Client: A leucine on a helix, next to a phenylalanine, marks this site on an HPr domain-containing protein from Bacillales. What suits a minibinder here?

Target: MPVQTMDITVNISEDQTITGLSQLIQPYKSEIYLKKLVRGSVIEVNLKSFLGLITLQLSNGDRLTVRAVGEDSEAAIKEVVEFLS

Starting binder: SRLRISEAEAERLVEEYKKIRDAVPNPELKRLAQELIDYLEQMDQDRAVEVLRKMAKVIVRDGVEAYRDYFPEANLEAFKALYEVVMAEENQ

This is the structural model for those sequences.
């Protein structure tokens, strides 16, 4: 399976929501993971889990690794990175 | 700015967690599910996350296998990840 990985710094506006991100990725079959270092521990969540996204508490300035796995991973990761950067 | 849950999604989560509250056998998890519902209804995402942290401790300490009938696999994985963060913080 193709794998794409990007490191980003979160830069979102107030009109961007968890629901908006989830809707953005619905056309894609890739599995997408967001990874953040929190107090020395790694938390990685599947983007399709609203629970995971809520617990990640993404804020501007956060550093994330985005990982997309699947045939459409290149297109999927570009969408996610554009939304979050 | 923090990525926020929309009001519509909070309403969907409230309905989901009402079903979980009613179905799970563990009384502490029932109480925590109700607290989560209450904070989601208030759109208090920060407090909701605090409740989710407590739920993660209960779920992992009971053993995630005990809860496979009540939560999607991705949610159980999220609880496991959250538990690791919570325990690292408490050990500092």
């Amino acid at each position: 399976m193709p794998v794409q990985t990007m490191d980003i710094t979160v830069n979102i506006s107030e009109d961007q929501t968890i629901t908006g991100l989830s809707q953005l990725i619905q056309p894609y079959k890739s599995e997408i993971y967001l990874k953040k270092l929190v107090r020395g521990s790694v938390i990685e969540v599947n983007l399709k889990s609203f629970l995971g996204l809520i617990t990640l508490q993404l804020s501007n300035g956060d550093r994330l690794t985005v990982r997309a796995v699947g045939e459409d991973s290149e297109a999927a990761i570009k969408e996610v990175v554009e939304f979050l950067s | 700015s923090r990525l926020r849950i929309s009001e519509a999604e909070a309403e969907r989560l409230v309905e989901e967690y009402k079903k979980i509250r009613d179905a799970v056998p563990n009384p502490e998890l029932k109480r925590l599910a109700q607290e989560l519902i209450d904070y989601l209804e208030q759109m208090d995402q920060d407090r909701a996350v605090e409740v989710l942290r407590k739920m993660a401790k209960v779920i992992v300490r009971d053993g995630v296998e005990a809860y496979r009938d009540y939560f999607p696999e991705a949610n159980l994985e999220a609880f496991k990840a959250l538990y690791e963060v919570v325990m690292a913080e408490e050990n500092q």

Consultant: That leucine is target L51. All structures and binding effects here are predicted, and none is measured.

Client: The first trial makes binder edits Y17->H in helix 1 and A74->V in helix 4. The old residues graze target L51 and S49, respectively. What happens?

Consultant: The modelled interface improves greatly, making this the current lead. Binder H17 and L13 rest against target L51, while V74 meets target N46 and S49. Closer packing probably helps, though neither edit can be credited alone.

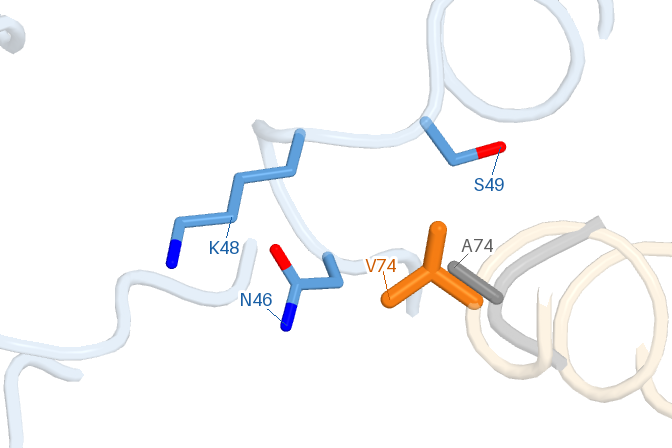
A74->V beside target N46, K48 and S49, with the old side chain gray, the new orange and target residues blue. Only one of the repeated predictions is pictured each time, with dashes for its possible hydrogen bonds; only those that persist from model to model count as bonds in the text.

Client: What about E9->L in helix 1, where glutamate lies against target F50?

Consultant: It is predicted to be advantageous and joins the current lead. Leucine touches both target I18 and F50, a nonpolar patch that likely prefers hydrocarbon to a charge.

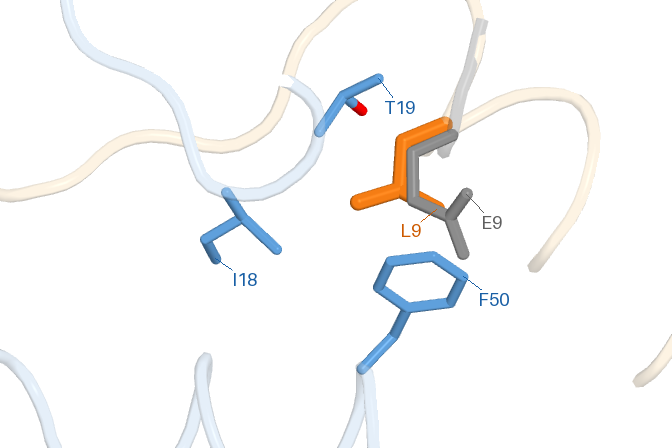
E9->L with target I18, T19 and F50.

Client: Next come I5->V, in the opening loop against target I54, and V74->D, against target N46 and S49.

Consultant: The pair is predicted to be tolerated, without displacing the current lead. V5 still reaches target I54, while D74 keeps only N46. New helix 4 contacts with target V38 and I43 may compensate.

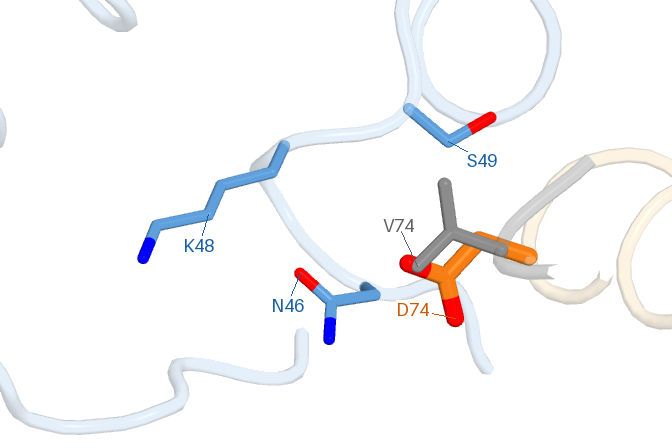
V74->D near target N46, K48 and S49.

Client: And S6->T with N75->Y? Loop residue S6 hydrogen-bonds to target T19. N75, in helix 4, bonds to target S49 and touches L51.

Consultant: The modelled interface deteriorates sharply, so both are dropped. T6 keeps its bond and adds target T17, but Y75 loses the bond to target S49. A bulky ring may fit poorly there, although its effect is not isolated.

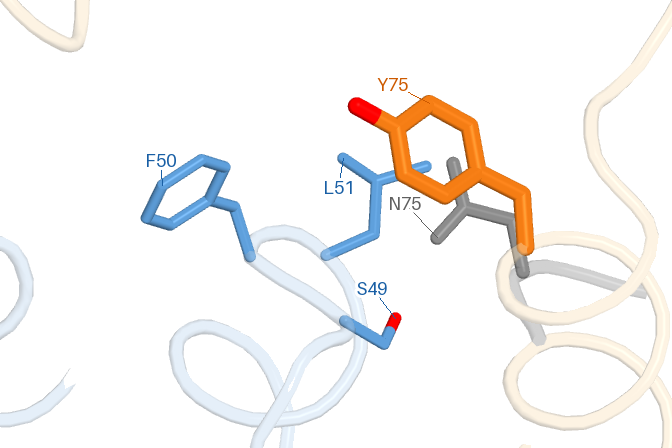
N75->Y beside target S49, F50 and L51.

Client: Helix 4 also holds L82, against target T55. How does L82->W fare?

Consultant: It is predicted to be damaging, and leucine stays. Tryptophan retains target T55 and adds I43, so the contacts do not explain the setback. Its bulk may be awkward.

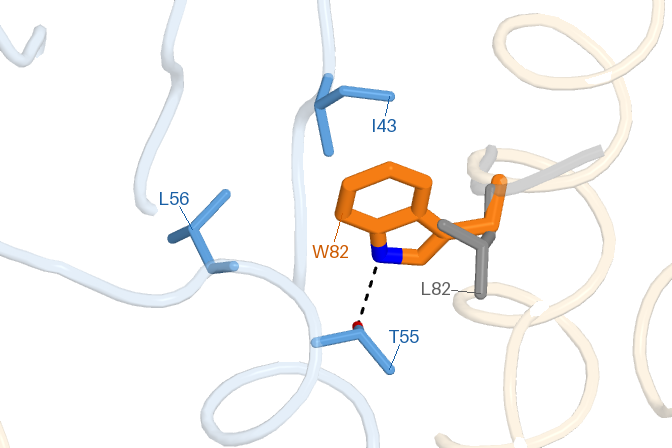
L82->W with target I43, T55 and L56.

Client: What of Q45->L and N75->S? Q45, in helix 3, skims target I54, while N75 engages target S49 and L51.

Consultant: The modelled interface holds about level, and the current lead stands. L45 makes no lasting contact, and S75 only brushes its partners. Losing the bond to target S49 is thus not always costly.

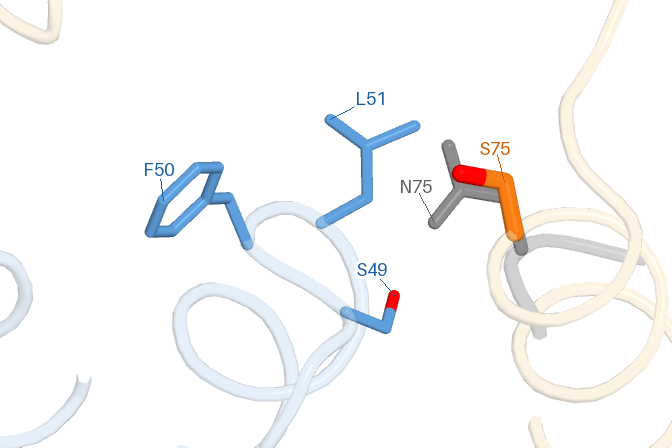
N75->S near target S49, F50 and L51.

Client: Then R4->A and R12->L. The backbone of loop residue R4 bonds to that of target I18, and R12, in helix 1, leans on target F50.

Consultant: Together they are predicted to be tolerated, but are not kept. L12 scarcely reaches target F50. A4 preserves the backbone bond, which presumably needs no long side chain.

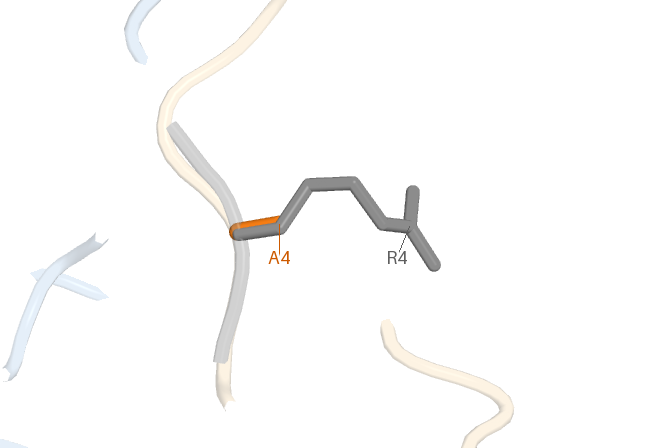
R4->A, with no target residue close enough to draw.

Client: How about S6->D and N75->D, at the hydrogen bonds to target T19 and S49?

Consultant: The modelled interface improves, and both enter the current lead. Both bonds persist, D6 adds contact with target T17, and binder R4 bonds to the backbone of target E14. Carboxylates may accept hydrogen bonds from these hydroxyls more strongly, but either edit could be responsible.

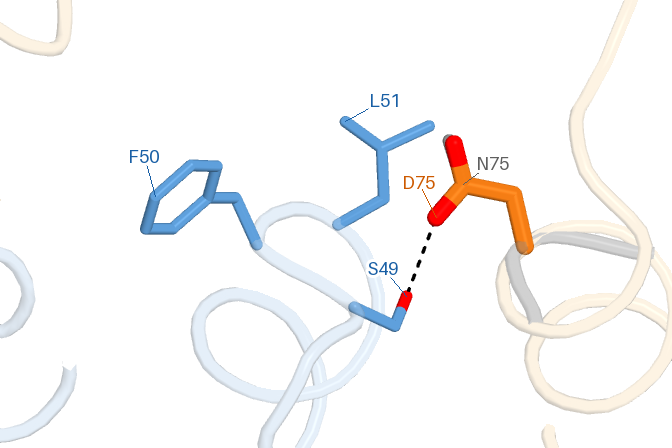
N75->D with target S49, F50 and L51.

Client: Next are R12->Y, against target F50, and A78->S, in helix 4, lightly touching target V45, S49 and G52.

Consultant: The predicted effect is neutral, so neither is adopted. Y12 maintains the packing, and S78 hydrogen-bonds to target S49. That bond may merely repay the cost of displacing water.

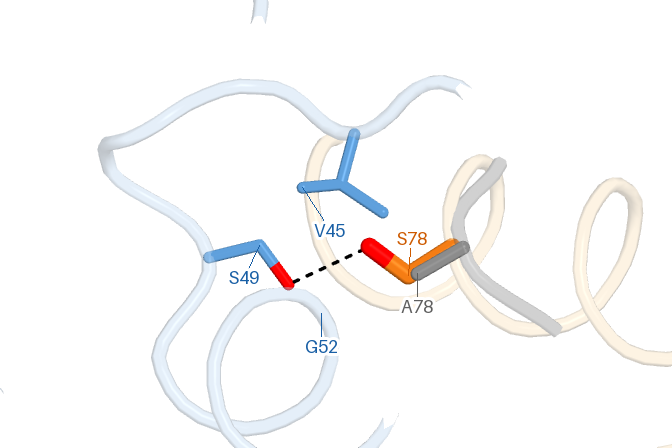
A78->S beside target V45, S49 and G52.

Client: And D75->I with E89->D? D75 engages target S49 and L51, while E89, further along helix 4, forms a salt bridge with target R39.

Consultant: This is predicted to be severely damaging and is discarded. D89 keeps the bridge, but I75 loses the hydrogen bond and only grazes target L51, which also loses binder H17. A branched nonpolar residue at 75 is the likelier cause, though unproven.

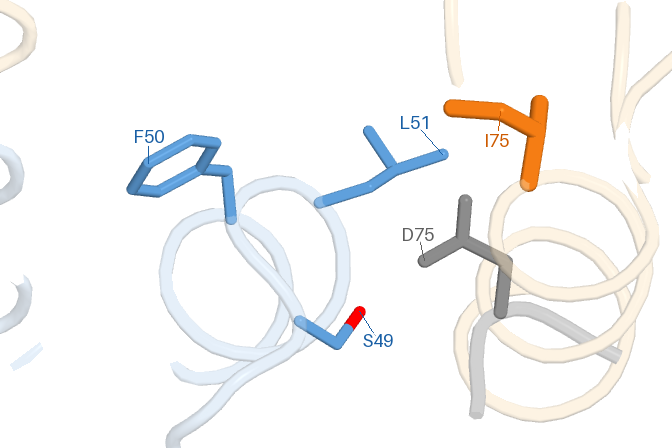
D75->I near target S49, F50 and L51.

Client: What about I5->M, against target I54, with D6->S, against target T17 and T19?

Consultant: The modelled interface is about as good, leaving the current lead in place. M5 keeps target I54, while S6 hardly meets T19. This hints that D75 matters more in the earlier aspartate pair.

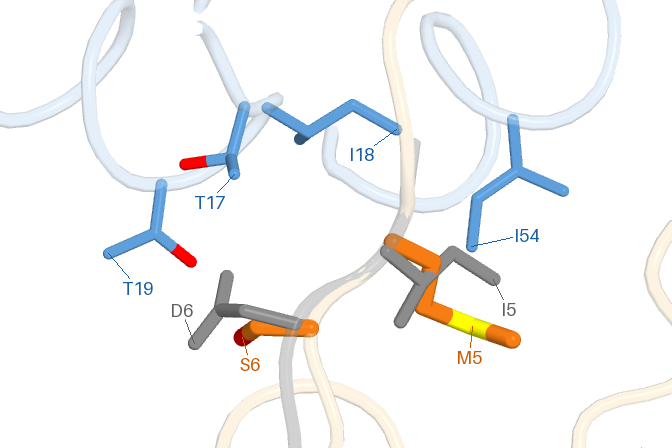
D6->S and I5->M with target T17, I18, T19 and I54.

Client: Then D6->E, at that same target T17 and T19 pair, with L52->A. Binder L52, in helix 3, covers target L51, I54 and T55.

Consultant: The modelled interface deteriorates, and neither carries forward. E6 adds a bond to the backbone of target T19, but A52 only skims T55. Lost nonpolar packing plausibly outweighs the polar gain.

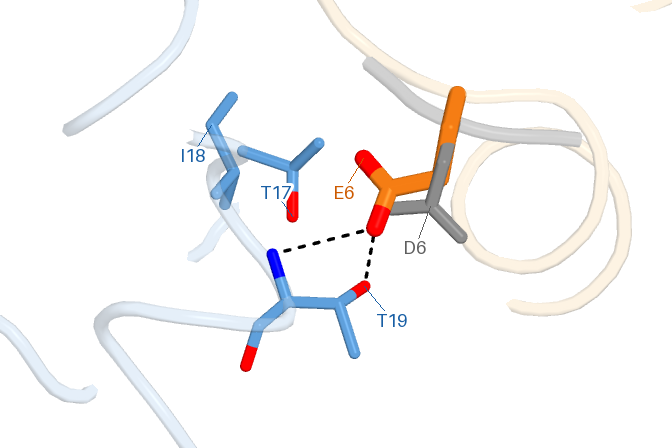
D6->E beside target T17, I18 and T19.

Client: In the opening loop, how do R2->Y and I5->M fare? The old residues touch target S59 and I54, respectively.

Consultant: They are predicted to be tolerated, with the current lead unchanged. Y2 hydrogen-bonds to target Q57, while M5 sits loosely and binder S1 loses its backbone bond to target N60. Gains and losses may cancel.

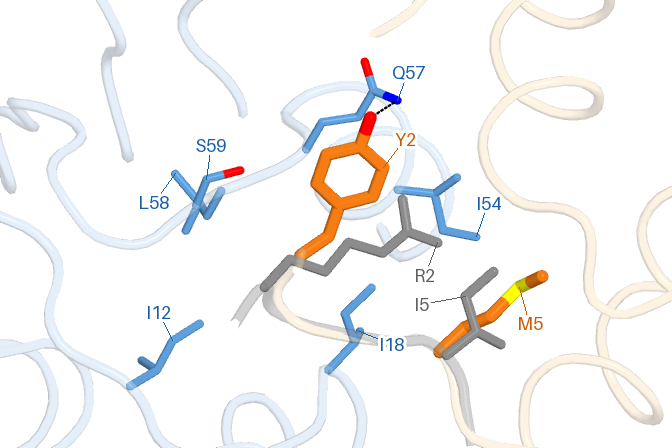
R2->Y and I5->M with target residues including I54, Q57 and S59.

Client: Binder V49, in helix 3, contacts target I54 and Q57. What does V49->S do?

Consultant: Little changes in predicted binding, and valine stays. Serine keeps only target Q57, suggesting that this position's contact with I54 is dispensable.

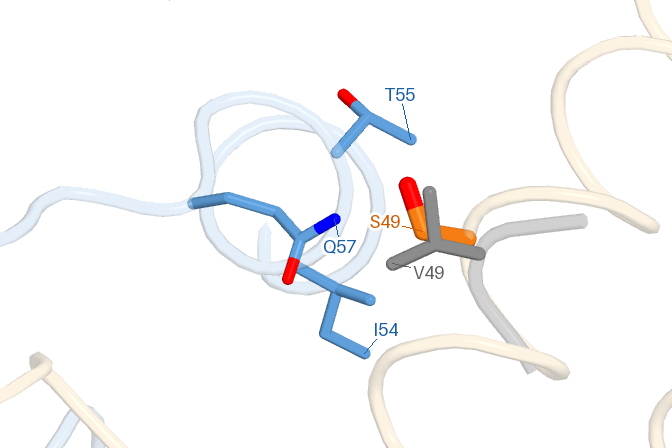
V49->S near target I54, T55 and Q57.

Client: And R4->M with L82->W? R4 now engages target E14, T17 and I18, and L82 meets target T55.

Consultant: The combination is predicted to be damaging and is set aside. M4 retains only the backbone bond to target I18. W82 adds target I43 and a hydrogen bond to T55, yet its earlier result alone makes it the likely liability.

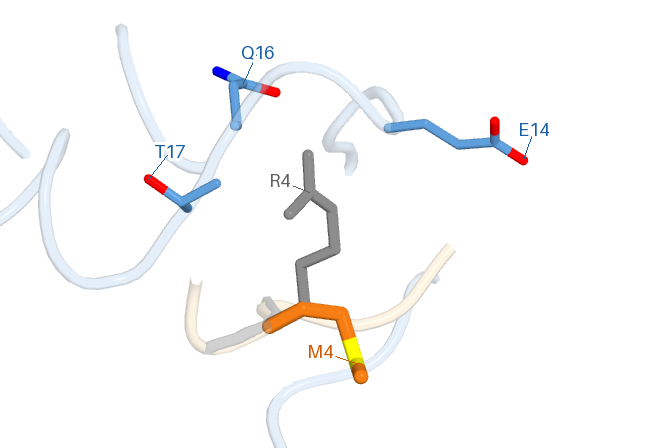
R4->M beside target E14, Q16 and T17.

Client: What about L3->Y? This loop leucine nestles among target I12, T17, I18, L58 and F83, with a backbone bond to L58.

Consultant: The modelled interface deteriorates, so leucine remains. Tyrosine hydrogen-bonds to the backbone of target T17 and I18 but loses F83, and binder R4 loses its bonds to target E14 and I18. The larger, polar ring probably disturbs the loop's fit.

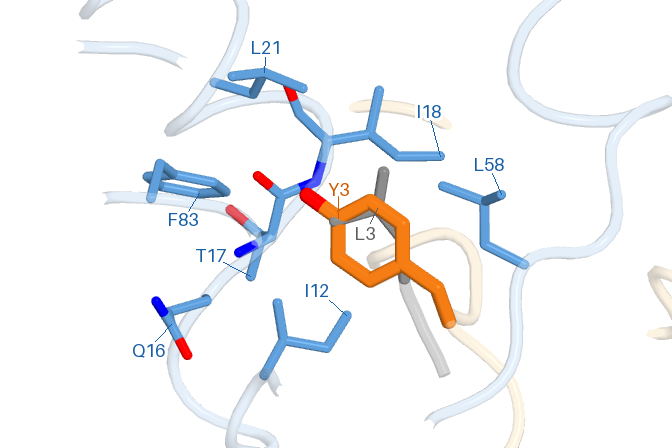
L3->Y among target residues including I12, T17, I18, L58 and F83.

Client: Which design ranks best overall?

Consultant: The one carrying E9->L, Y17->H, A74->V, S6->D and N75->D. Its predicted binding is far better than the start's, and its interface is modelled with confidence.

Final binder: SRLRIDEALAERLVEEHKKIRDAVPNPELKRLAQELIDYLEQMDQDRAVEVLRKMAKVIVRDGVEAYRDYFPEVDLEAFKALYEVVMAEENQ

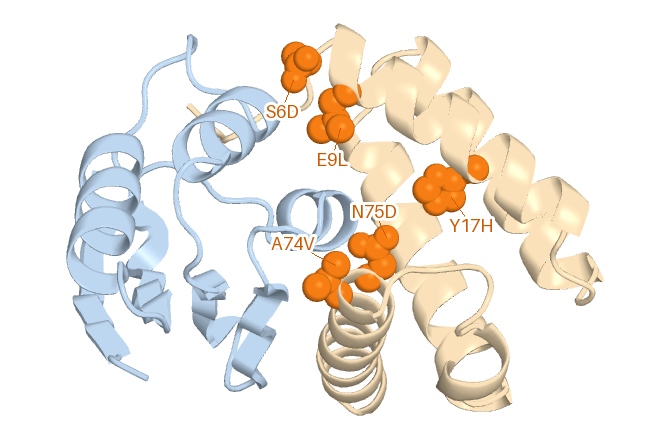
The final complex, target pale blue and binder pale orange, with side chains that differ from the start as orange spheres.

Client: So what does this target want?

Consultant: The predictions favor nonpolar cover for target I18, F50, L51 and T55, supplied by binder L3, L9, L52 and L82, with H17 and V74 alongside. Around this, the best model pairs the opening loop's backbone with target I18, L58 and N60, and places acidic binder residues 6, 75 and 89 at target T19, S49 and R39.

They favor a compact polar residue at binder position 75, while positions 2, 4, 5, 12 and 49 allow some variation. They disfavor tyrosine at 3 and tryptophan at 82 and, judging from paired edits only, alanine at 52 and tyrosine or isoleucine at 75.